Reshaping a nanobody against a DUF3489 protein

The target is a DUF3489 domain-containing protein from Hyphomicrobiales.

Target sequence: MGKKPTKPTKPRIVRRSAPRAAKKVPALQSKTTKQDQVLALLRRQDGASIDEIVAATDWQPHSARGFLSGAVKKRLGIDVISEKGEDGIRRYHVAALKS

Starting nanobody, numbered sequentially along the chain: QVQLQESGGGLVQAGGSLRLSCAASGTIVLILQSGWYRQAPGKEREFVATISVSGRTNYADSVKGRFTISRDNAKNTVYLQMNSLKPEDTAVYYCAVPTQKGYLSRDTEVYWGQGTQVTVSS

Modelled complex:
């Protein structure tokens, strides 16, 4: 038989039944910033209005708008779009990402 | 509808390096927070590193200065660069991503990947 190993050095098949959704994982509950919380709201199907963002962050409305128009795209590479609903309220949400 | 695919594990000599990847897929998925965990034979799964959507990181004391977690939002992928590997780093490494409901309600319910084996020989 050759001098190479009889099995590859690549990762072996490890587990057949990986864990699914599970109980809380303490380290994942580490501190989230107000920016993280806003991004979570924007990912929802309904997105978030400025009022909702202000309520979640205690930011001034212009700071919330500045975050949406500037920092999210430039710093984080996340596109945000908005639509004005029939109720006249503009809601912002994460644009679909190419995954 | 989140699917996690881990890759990058393997056999490496002590002092070496590996880079793990965790690719998340599914429609309209942005990883809000993610982490790496590991489980050695006969031990409980332990925390390694986390990264938030805004890029804030945390590390277990045992890996600080050697491991670096990062993310690429355009690819919806999280990475773990492991340098200066030691035999005690040998474990199956798991990626964890919170469910949307768990994250929004501050419940840390998570999806786990299937794991990738890392083996560090002395």
């Amino acid at each position: 038989m050759g001098k190479k190993p009889t099995k590859p050095t690549k990762p072996r098949i490890v587990r057949r039944s990986a864990p699914r959704a599970a109980k809380k994982v303490p380290a994942l509950q580490s501190k989230t910033t107000k920016q993280d919380q806003v991004l979570a709201l924007l990912r929802r199907q309904d997105g978030a209005s400025i009022d909702e963002i202000v309520a979640a962050t205690d930011w001034q409305p212009h700071s919330a708008r500045g975050f949406l128009s500037g920092a999210v795209k430039k710093r984080l590479g996340i596109d945000v779009i908005s639509e004005k609903g029939e109720d006249g309220i503009r809601r912002y949400h994460v644009a679909a990402l190419k995954s | 509808q989140v699917q996690l695919q881990e890759s990058g594990g393997g056999l490496v000599q002590a002092g070496g390096s590996l880079r793990l990847s965790c690719a998340a897929s599914g429609t309209i998925v942005l990883i809000l927070q993610s982490g790496w965990y590991r489980q050695a034979p006969g031990k409980e799964r332990e925390f390694v590193a986390t990264i938030s959507v805004s890029g804030r990181t945390n590390y277990a004391d045992s890996v600080k200065g050697r491991f670096t977690i990062s993310r690429d939002n355009a690819k919806n992928t999280v990475y773990l660069q492991m340098n200066s590997l030691k035999p005690e780093d040998t474990a199956v490494y798991y990626c964890a991503v919170p469910t949307q409901k768990g994250y929004l309600s501050r419940d840390t319910e998570v999806y786990w990947g299937q794991g990738t084996q890392v083996t560090v020989s002395s």

Every structure and outcome here reflects how a prediction model sees the interface, and none comes from an experiment.

What happens if we make T99E and Q100N in the binder's CDR3 loop, where Thr99 has no steady partner and Gln100 hydrogen-bonds to the target's Arg43? The mutant ranks worse, so the starting nanobody remains the template, the best design so far on which each mutant is built. The model cannot place the mutant with confidence. The shorter asparagine may fail to reach Arg43, but its effect cannot be separated from that of the new charge.

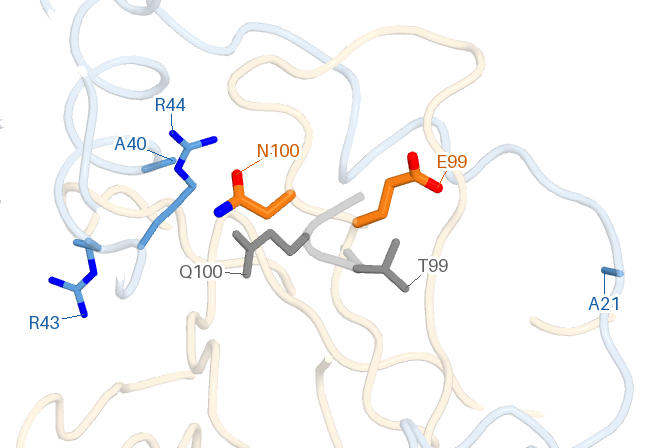
T99E and Q100N are shown near target Ala40, Arg43 and Arg44, with old side chains gray, new ones orange and target residues blue. Throughout, dashed lines are the polar contacts of just the one model drawn; the text counts only contacts that most of the models share.

What if T99E comes instead with Q33L in CDR1, where Gln33 lies against target Leu28 and hydrogen-bonds to its backbone and to target Ser30? This is a predicted gain, and both replacements enter the template. Leu33 gives up the hydrogen bonds but stays against Leu28, while Glu99 finds no lasting partner. As the pose shifts, binder Leu104 meets target Thr32, binder Arg56 leaves target Thr33, and binder Gln100 now bonds to target Arg43 through its own backbone. A nonpolar neighbor plausibly suits Leu28, though Q33L is not tested alone.

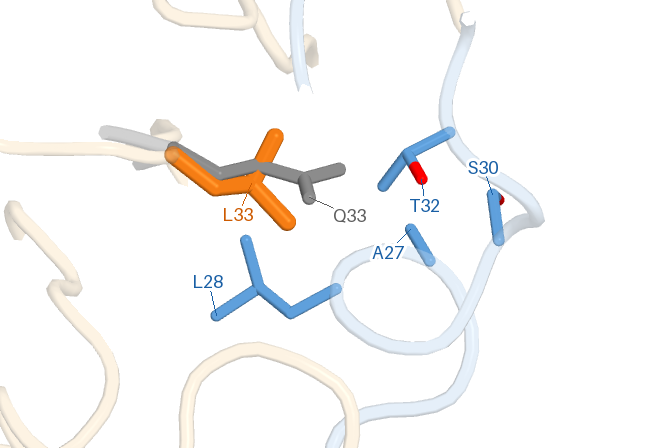
Q33L is shown beside target Ala27, Leu28, Ser30 and Thr32.

How does CDR2 respond to T50W and S52H, given that Thr50 only grazes target Ala27 and Leu28, while Ser52 hydrogen-bonds to target Asp36? The mutant is a far poorer predicted binder. No reliable pose emerges. Either ring could crowd the interface, and histidine removes a small hydroxyl well suited to the aspartate.

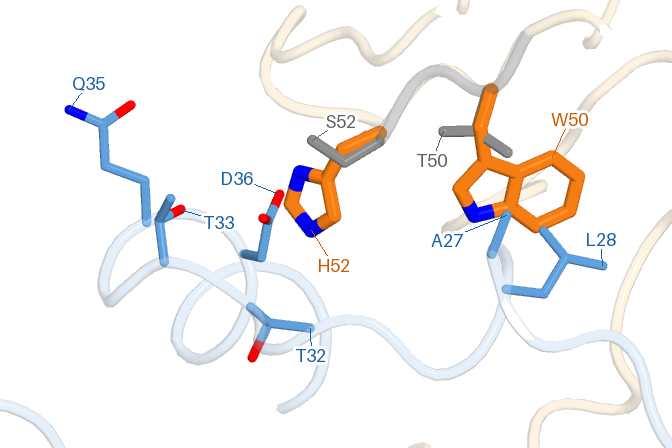
T50W and S52H are overlaid on the template's pose near target Ala27, Leu28 and Asp36.

Binder Ser54 in CDR2 hydrogen-bonds to target Thr33 and Asp36 and touches Gln35, while binder Leu104 in CDR3 rests on target Thr32. What would you expect from S54N with L104T? The pair ranks far worse and leaves the binding geometry uncertain. Ser54 engages Asp36 with both side chain and backbone near the start of a target helix, an arrangement that a larger amide might upset.

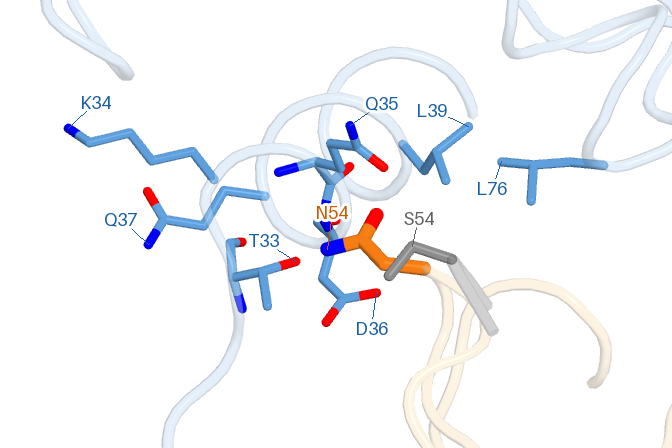
S54N is overlaid on the template's pose near target Thr33, Gln35 and Asp36.

And if that same serine, the partner of target Thr33 and Asp36, undergoes S54K, along with R106Q at a CDR3 residue whose backbone bonds to target Gln29? By the model, this mutant is far less likely to bind. There is no dependable pose to inspect. Glutamine can in principle keep a backbone bond, so suspicion falls on the long lysine, even though its charge complements Asp36.

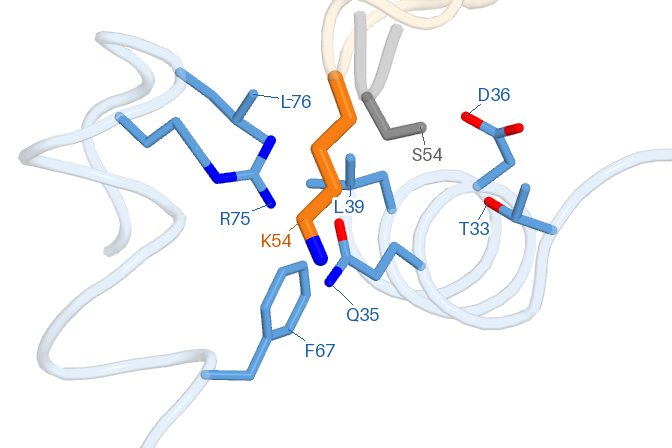
S54K is placed in the template's pose among target Thr33, Asp36, Arg75 and Leu76.

In CDR1, Leu32 lies against target Ala40 and Arg43, and Gly35 just brushes target Leu28. What do L32F and G35K do there? They are predicted to be strongly deleterious, and the model settles on no clear arrangement. Phenylalanine may be too broad for its place against the helix, or lysine may force bulk and charge beside the nonpolar Leu28.

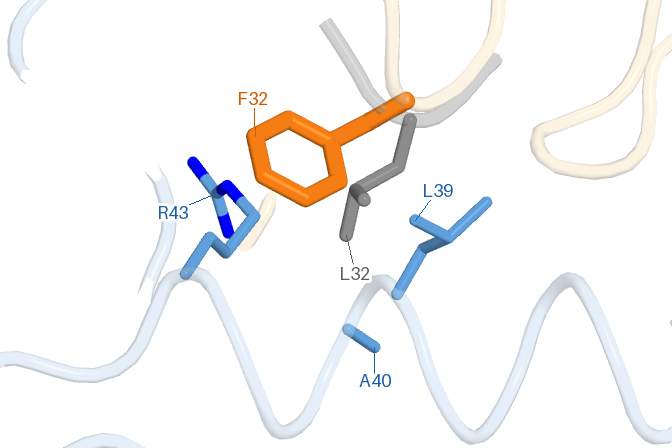
L32F is overlaid on the template's pose beside target Leu39, Ala40 and Arg43.

How about T50W, at the binder threonine that skims target Ala27 and Leu28, paired with P98T, at a CDR3 proline that sits against Leu28? The result is a large predicted loss, with no trustworthy pose. Both mutants carrying Trp50 fare badly, which suggests limited room, but losing proline's rigidity and nonpolar surface could matter as much.

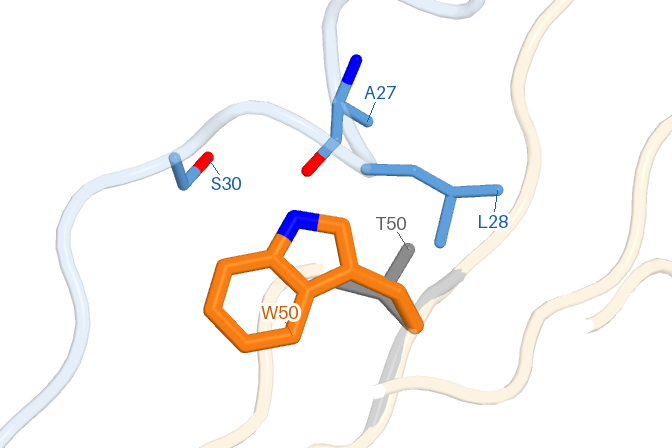
T50W is set into the template's pose near target Ala27, Leu28 and Ser30.

Binder Ser52 bonds to target Asp36, and binder Leu104 touches target Thr32. Where do S52T and L104S take us? The mutant ranks better and becomes the template. Thr52 keeps the hydrogen bond and also nestles against Asp36, whereas Ser104 makes no steady contact. In the shifted pose, target Arg43 gains packing from binder Leu30 and a salt bridge from binder Glu99, but loses its bond to binder Gln100. Binder Val110 also parts from target Leu28. Threonine may help by adding a methyl group while preserving the hydroxyl, although the credit belongs to the pair.

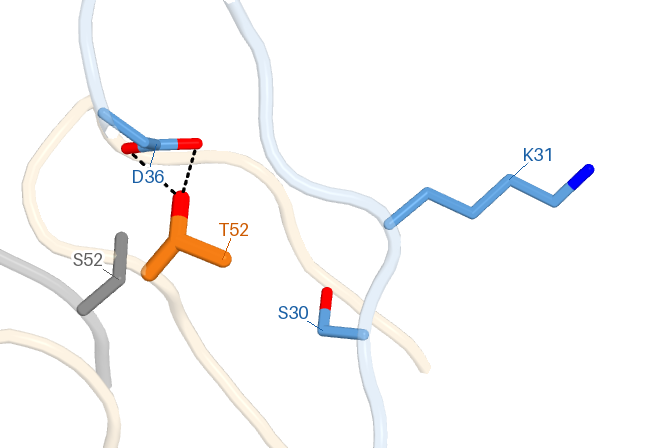
S52T is shown with target Ser30, Lys31 and Asp36.

What follows from L32Y and S54H, which put rings at the binder leucine facing target Ala40 and Arg43 and at the serine bonded to target Thr33 and Asp36? Binding becomes far less likely by the model, which offers no confident placement. Both new side chains can form hydrogen bonds, but size may be the obstacle, as the earlier replacements at these positions also suggest.

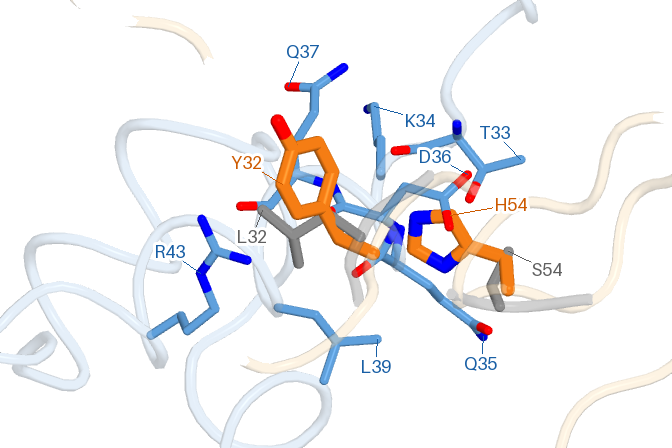
L32Y and S54H are overlaid on the template's pose near target Thr33, Asp36, Leu39 and Arg43.

Leu30 in CDR1 contacts target Arg43 and Ile78 and bonds to Arg43 through its backbone, while Ala96 at the base of CDR3 lightly touches target Leu28. How do L30M and A96D fare? They rank far worse, and the pose is unresolved. Aspartate could be costly to bury near Leu28, and flexible methionine may fill the leucine's place less snugly.

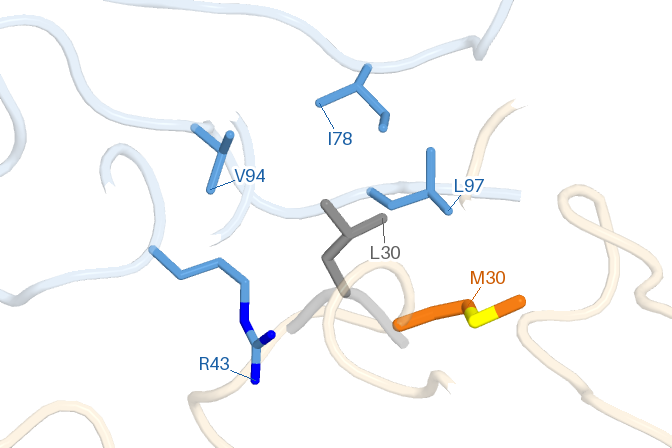
L30M is shown among target Arg43, Ile78, Val94 and Leu97.

What of S54T, which retains a hydroxyl at the binder position bonded to target Thr33 and Asp36, together with P98E at the proline against target Leu28? The model predicts a large loss and finds no convincing pose. Perhaps even an extra methyl is too much at position 54, but a carboxylate beside Leu28 is an equally reasonable explanation.

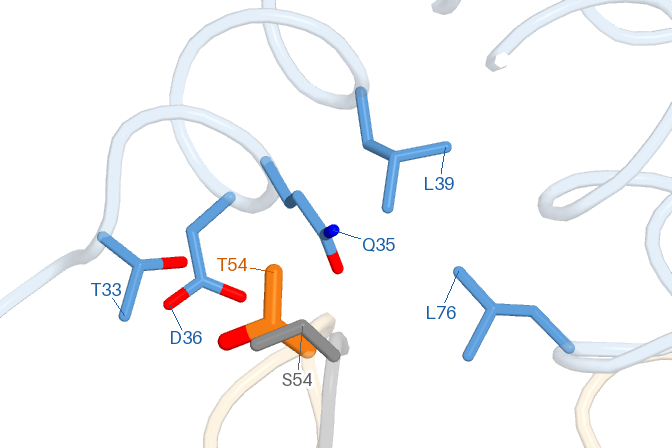
S54T is placed in the template's pose beside target Thr33, Gln35 and Asp36.

Neither Lys101 nor Asp107 in CDR3 has a steady contact with the target. What comes of K101H and D107L? The mutant is a far better predicted binder, and both replacements join the template. His101 lies against target Arg43 and hydrogen-bonds to it, while Leu107 covers target Pro26, Ala27 and Leu28. The pose moves, so that binder Tyr37 bonds to the backbone of target Ala27, and binder Ser54 and Arg56 touch target Gln35 and Lys31, respectively. The salt bridge from binder Glu99 disappears. Removing a positive charge near Arg43 and offering a hydrophobic side chain to a nonpolar stretch may both contribute.

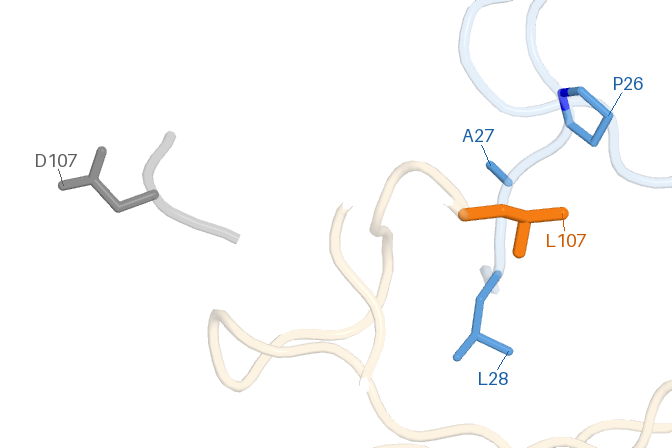
D107L is shown beside target Pro26, Ala27 and Leu28, with the old binder laid onto the new pose.

Ile28 in CDR1 makes only glancing contact with target Leu97, and Thr52 in CDR2 both touches and bonds to target Asp36. What is your guess for I28R with T52P? The combination is predicted to be highly deleterious, and no pose is well supported. Proline cannot donate a hydrogen bond to Asp36 and may distort the loop. An added arginine could also be unwelcome on so basic a target.

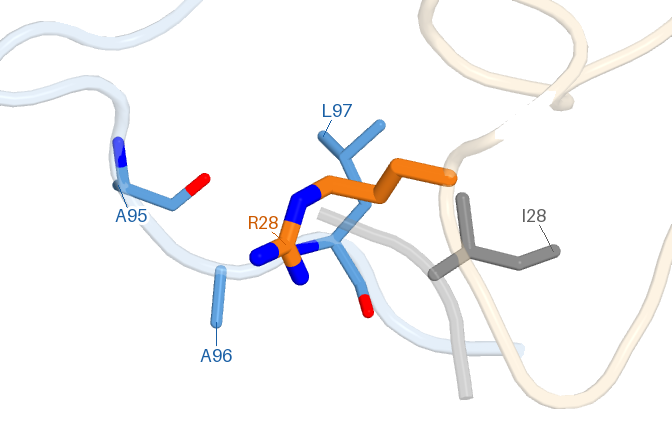
I28R is overlaid on the template's pose near target Ala95, Ala96 and Leu97.

Binder Arg56 in CDR2 runs along target Lys31, Thr32 and Thr33, and binder Leu107 spans target Pro26 through Leu28. How do R56E and L107Y compare with the template? They rank far worse. Glu56 still reaches Lys31 and Thr33 but forms no salt bridge, and Tyr107 retains only Leu28. The shifted pose gives binder Gln100 a backbone bond to target Arg43 and brings binder Tyr103 to target Ala40, yet binder Tyr37 and His101 lose their hydrogen bonds. Tyrosine may fit the nonpolar stretch less well than leucine, and the charge reversal brings no evident compensation.

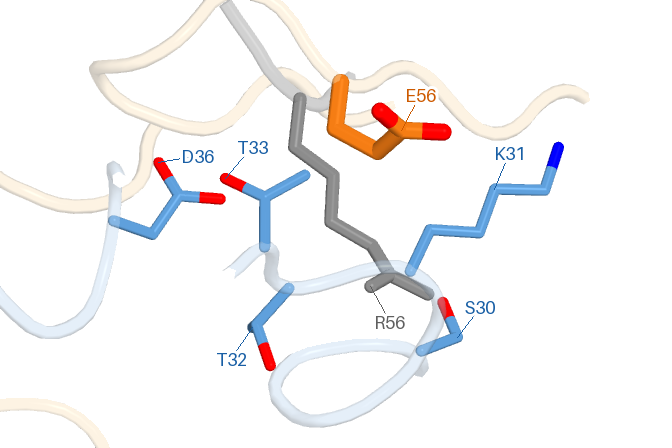
R56E is shown alongside target Lys31, Thr32 and Thr33.

In CDR3, Tyr103 and Ser105 pair backbone to backbone with target Ser30 and Leu28, respectively. Tyr103 also touches target Thr32 and Asp36 and bonds to the Asp36 backbone. What happens with Y103D and S105G? The predicted loss is large. Neither new residue holds a steady contact. The binder shifts, touching target Ala27 and Leu97 through other residues but losing contacts made by its Leu33, Tyr37 and Pro98. Aspartate may be repelled by Asp36, and glycine may loosen the loop, so even backbone bonds can depend on side chains.

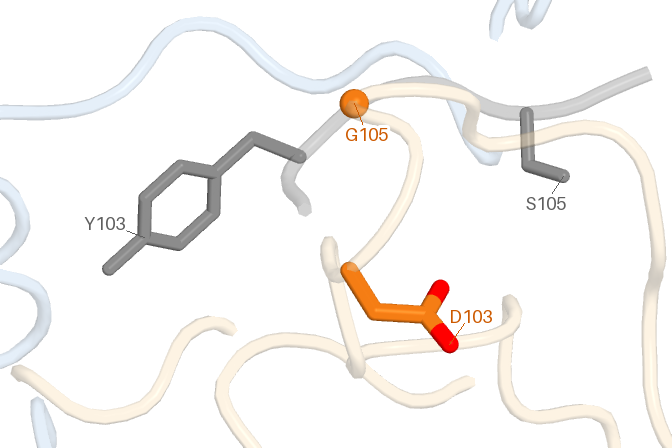
Y103D and S105G are shown with the old binder laid onto the new pose and no target residue near enough to draw.

What if that tyrosine, lying against target Thr32 and Asp36, undergoes Y103L, while S104L replaces a binder serine that grazes target Leu28 and Gln29? This mutant is a much poorer predicted binder. Leu103 still touches Thr32 and Asp36, but the tyrosine's hydrogen bonds are gone, and Leu104 has no stable partner. In the altered pose, binder His101 lets go of target Arg43. Nonpolar bulk alone seems insufficient at position 103, although Leu104 may share the blame.

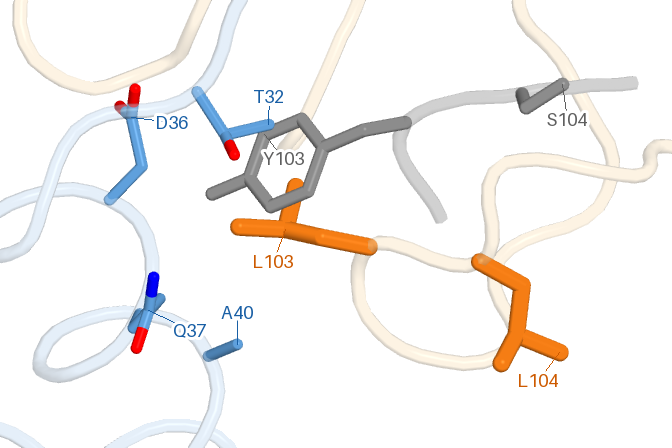
Y103L and S104L are shown near target Thr32, Asp36 and Ala40, with the old binder laid onto the new pose.

Binder Leu30 now sits among target Leu39, Arg43, Ile78 and Val94, while binder Thr50 skims target Leu28, Gln29 and Ser30. What do L30I and T50I bring? The mutant ranks far worse. Ile30 keeps the backbone bond to Arg43 and trades Leu39 for target Leu97, and Ile50 rests on Leu28. Framework Glu44 gains a salt bridge with target Lys24, but binder Tyr37 and His101 lose their hydrogen bonds and binder Leu33 leaves Gln29. The local contacts do not explain so large a drop, though these more distant losses may contribute.

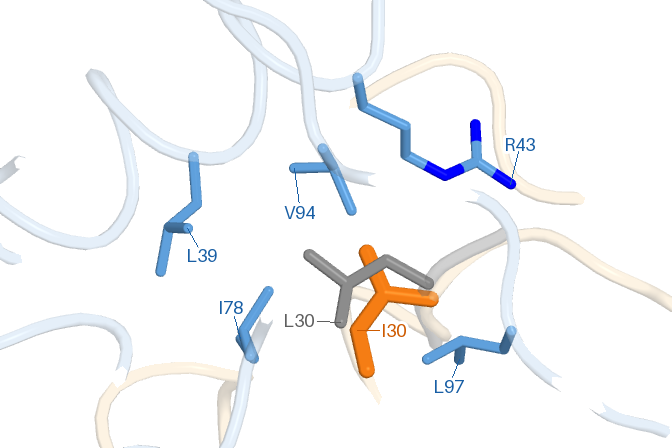
L30I is shown among target Leu39, Arg43, Ile78, Val94 and Leu97.

The best design overall carries Q33L, S52T, T99E, K101H, L104S and D107L. It ranks far better than the starting nanobody, and its interface is predicted with confidence.

Final sequence: QVQLQESGGGLVQAGGSLRLSCAASGTIVLILLSGWYRQAPGKEREFVATITVSGRTNYADSVKGRFTISRDNAKNTVYLQMNSLKPEDTAVYYCAVPEQHGYSSRLTEVYWGQGTQVTVSS

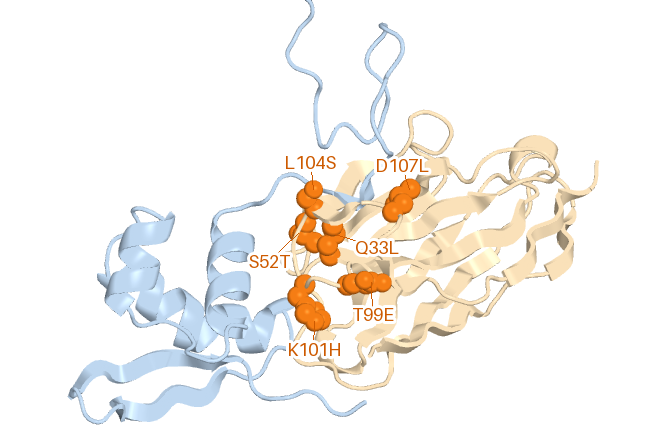
The whole final complex is shown with the target pale blue, the binder pale orange and the side chains that differ from the start as orange spheres.

So what does this target want from a binder? Around its Pro26 to Leu28 stretch, the predictions favor nonpolar side chains, supplied by binder Leu33, Pro98, Leu107 and Val110, with binder Tyr37 and Ser105 bonding to the target backbone. At target Asp36 they favor small hydroxyl residues, binder Thr52 and Ser54, alongside a Tyr103 that both packs and hydrogen-bonds. Around target Arg43 and its hydrophobic neighbors, they favor binder Leu30 and Leu32, with His101 as a polar partner.

The predictions disfavor designs with rings at binder position 32, added bulk at 50 or 54, no hydroxyl at 52, a replacement of Leu30, Pro98 or Tyr103, or new charges facing target Leu28. Because every mutant changes a pair of residues, each of these single-position preferences remains an inference.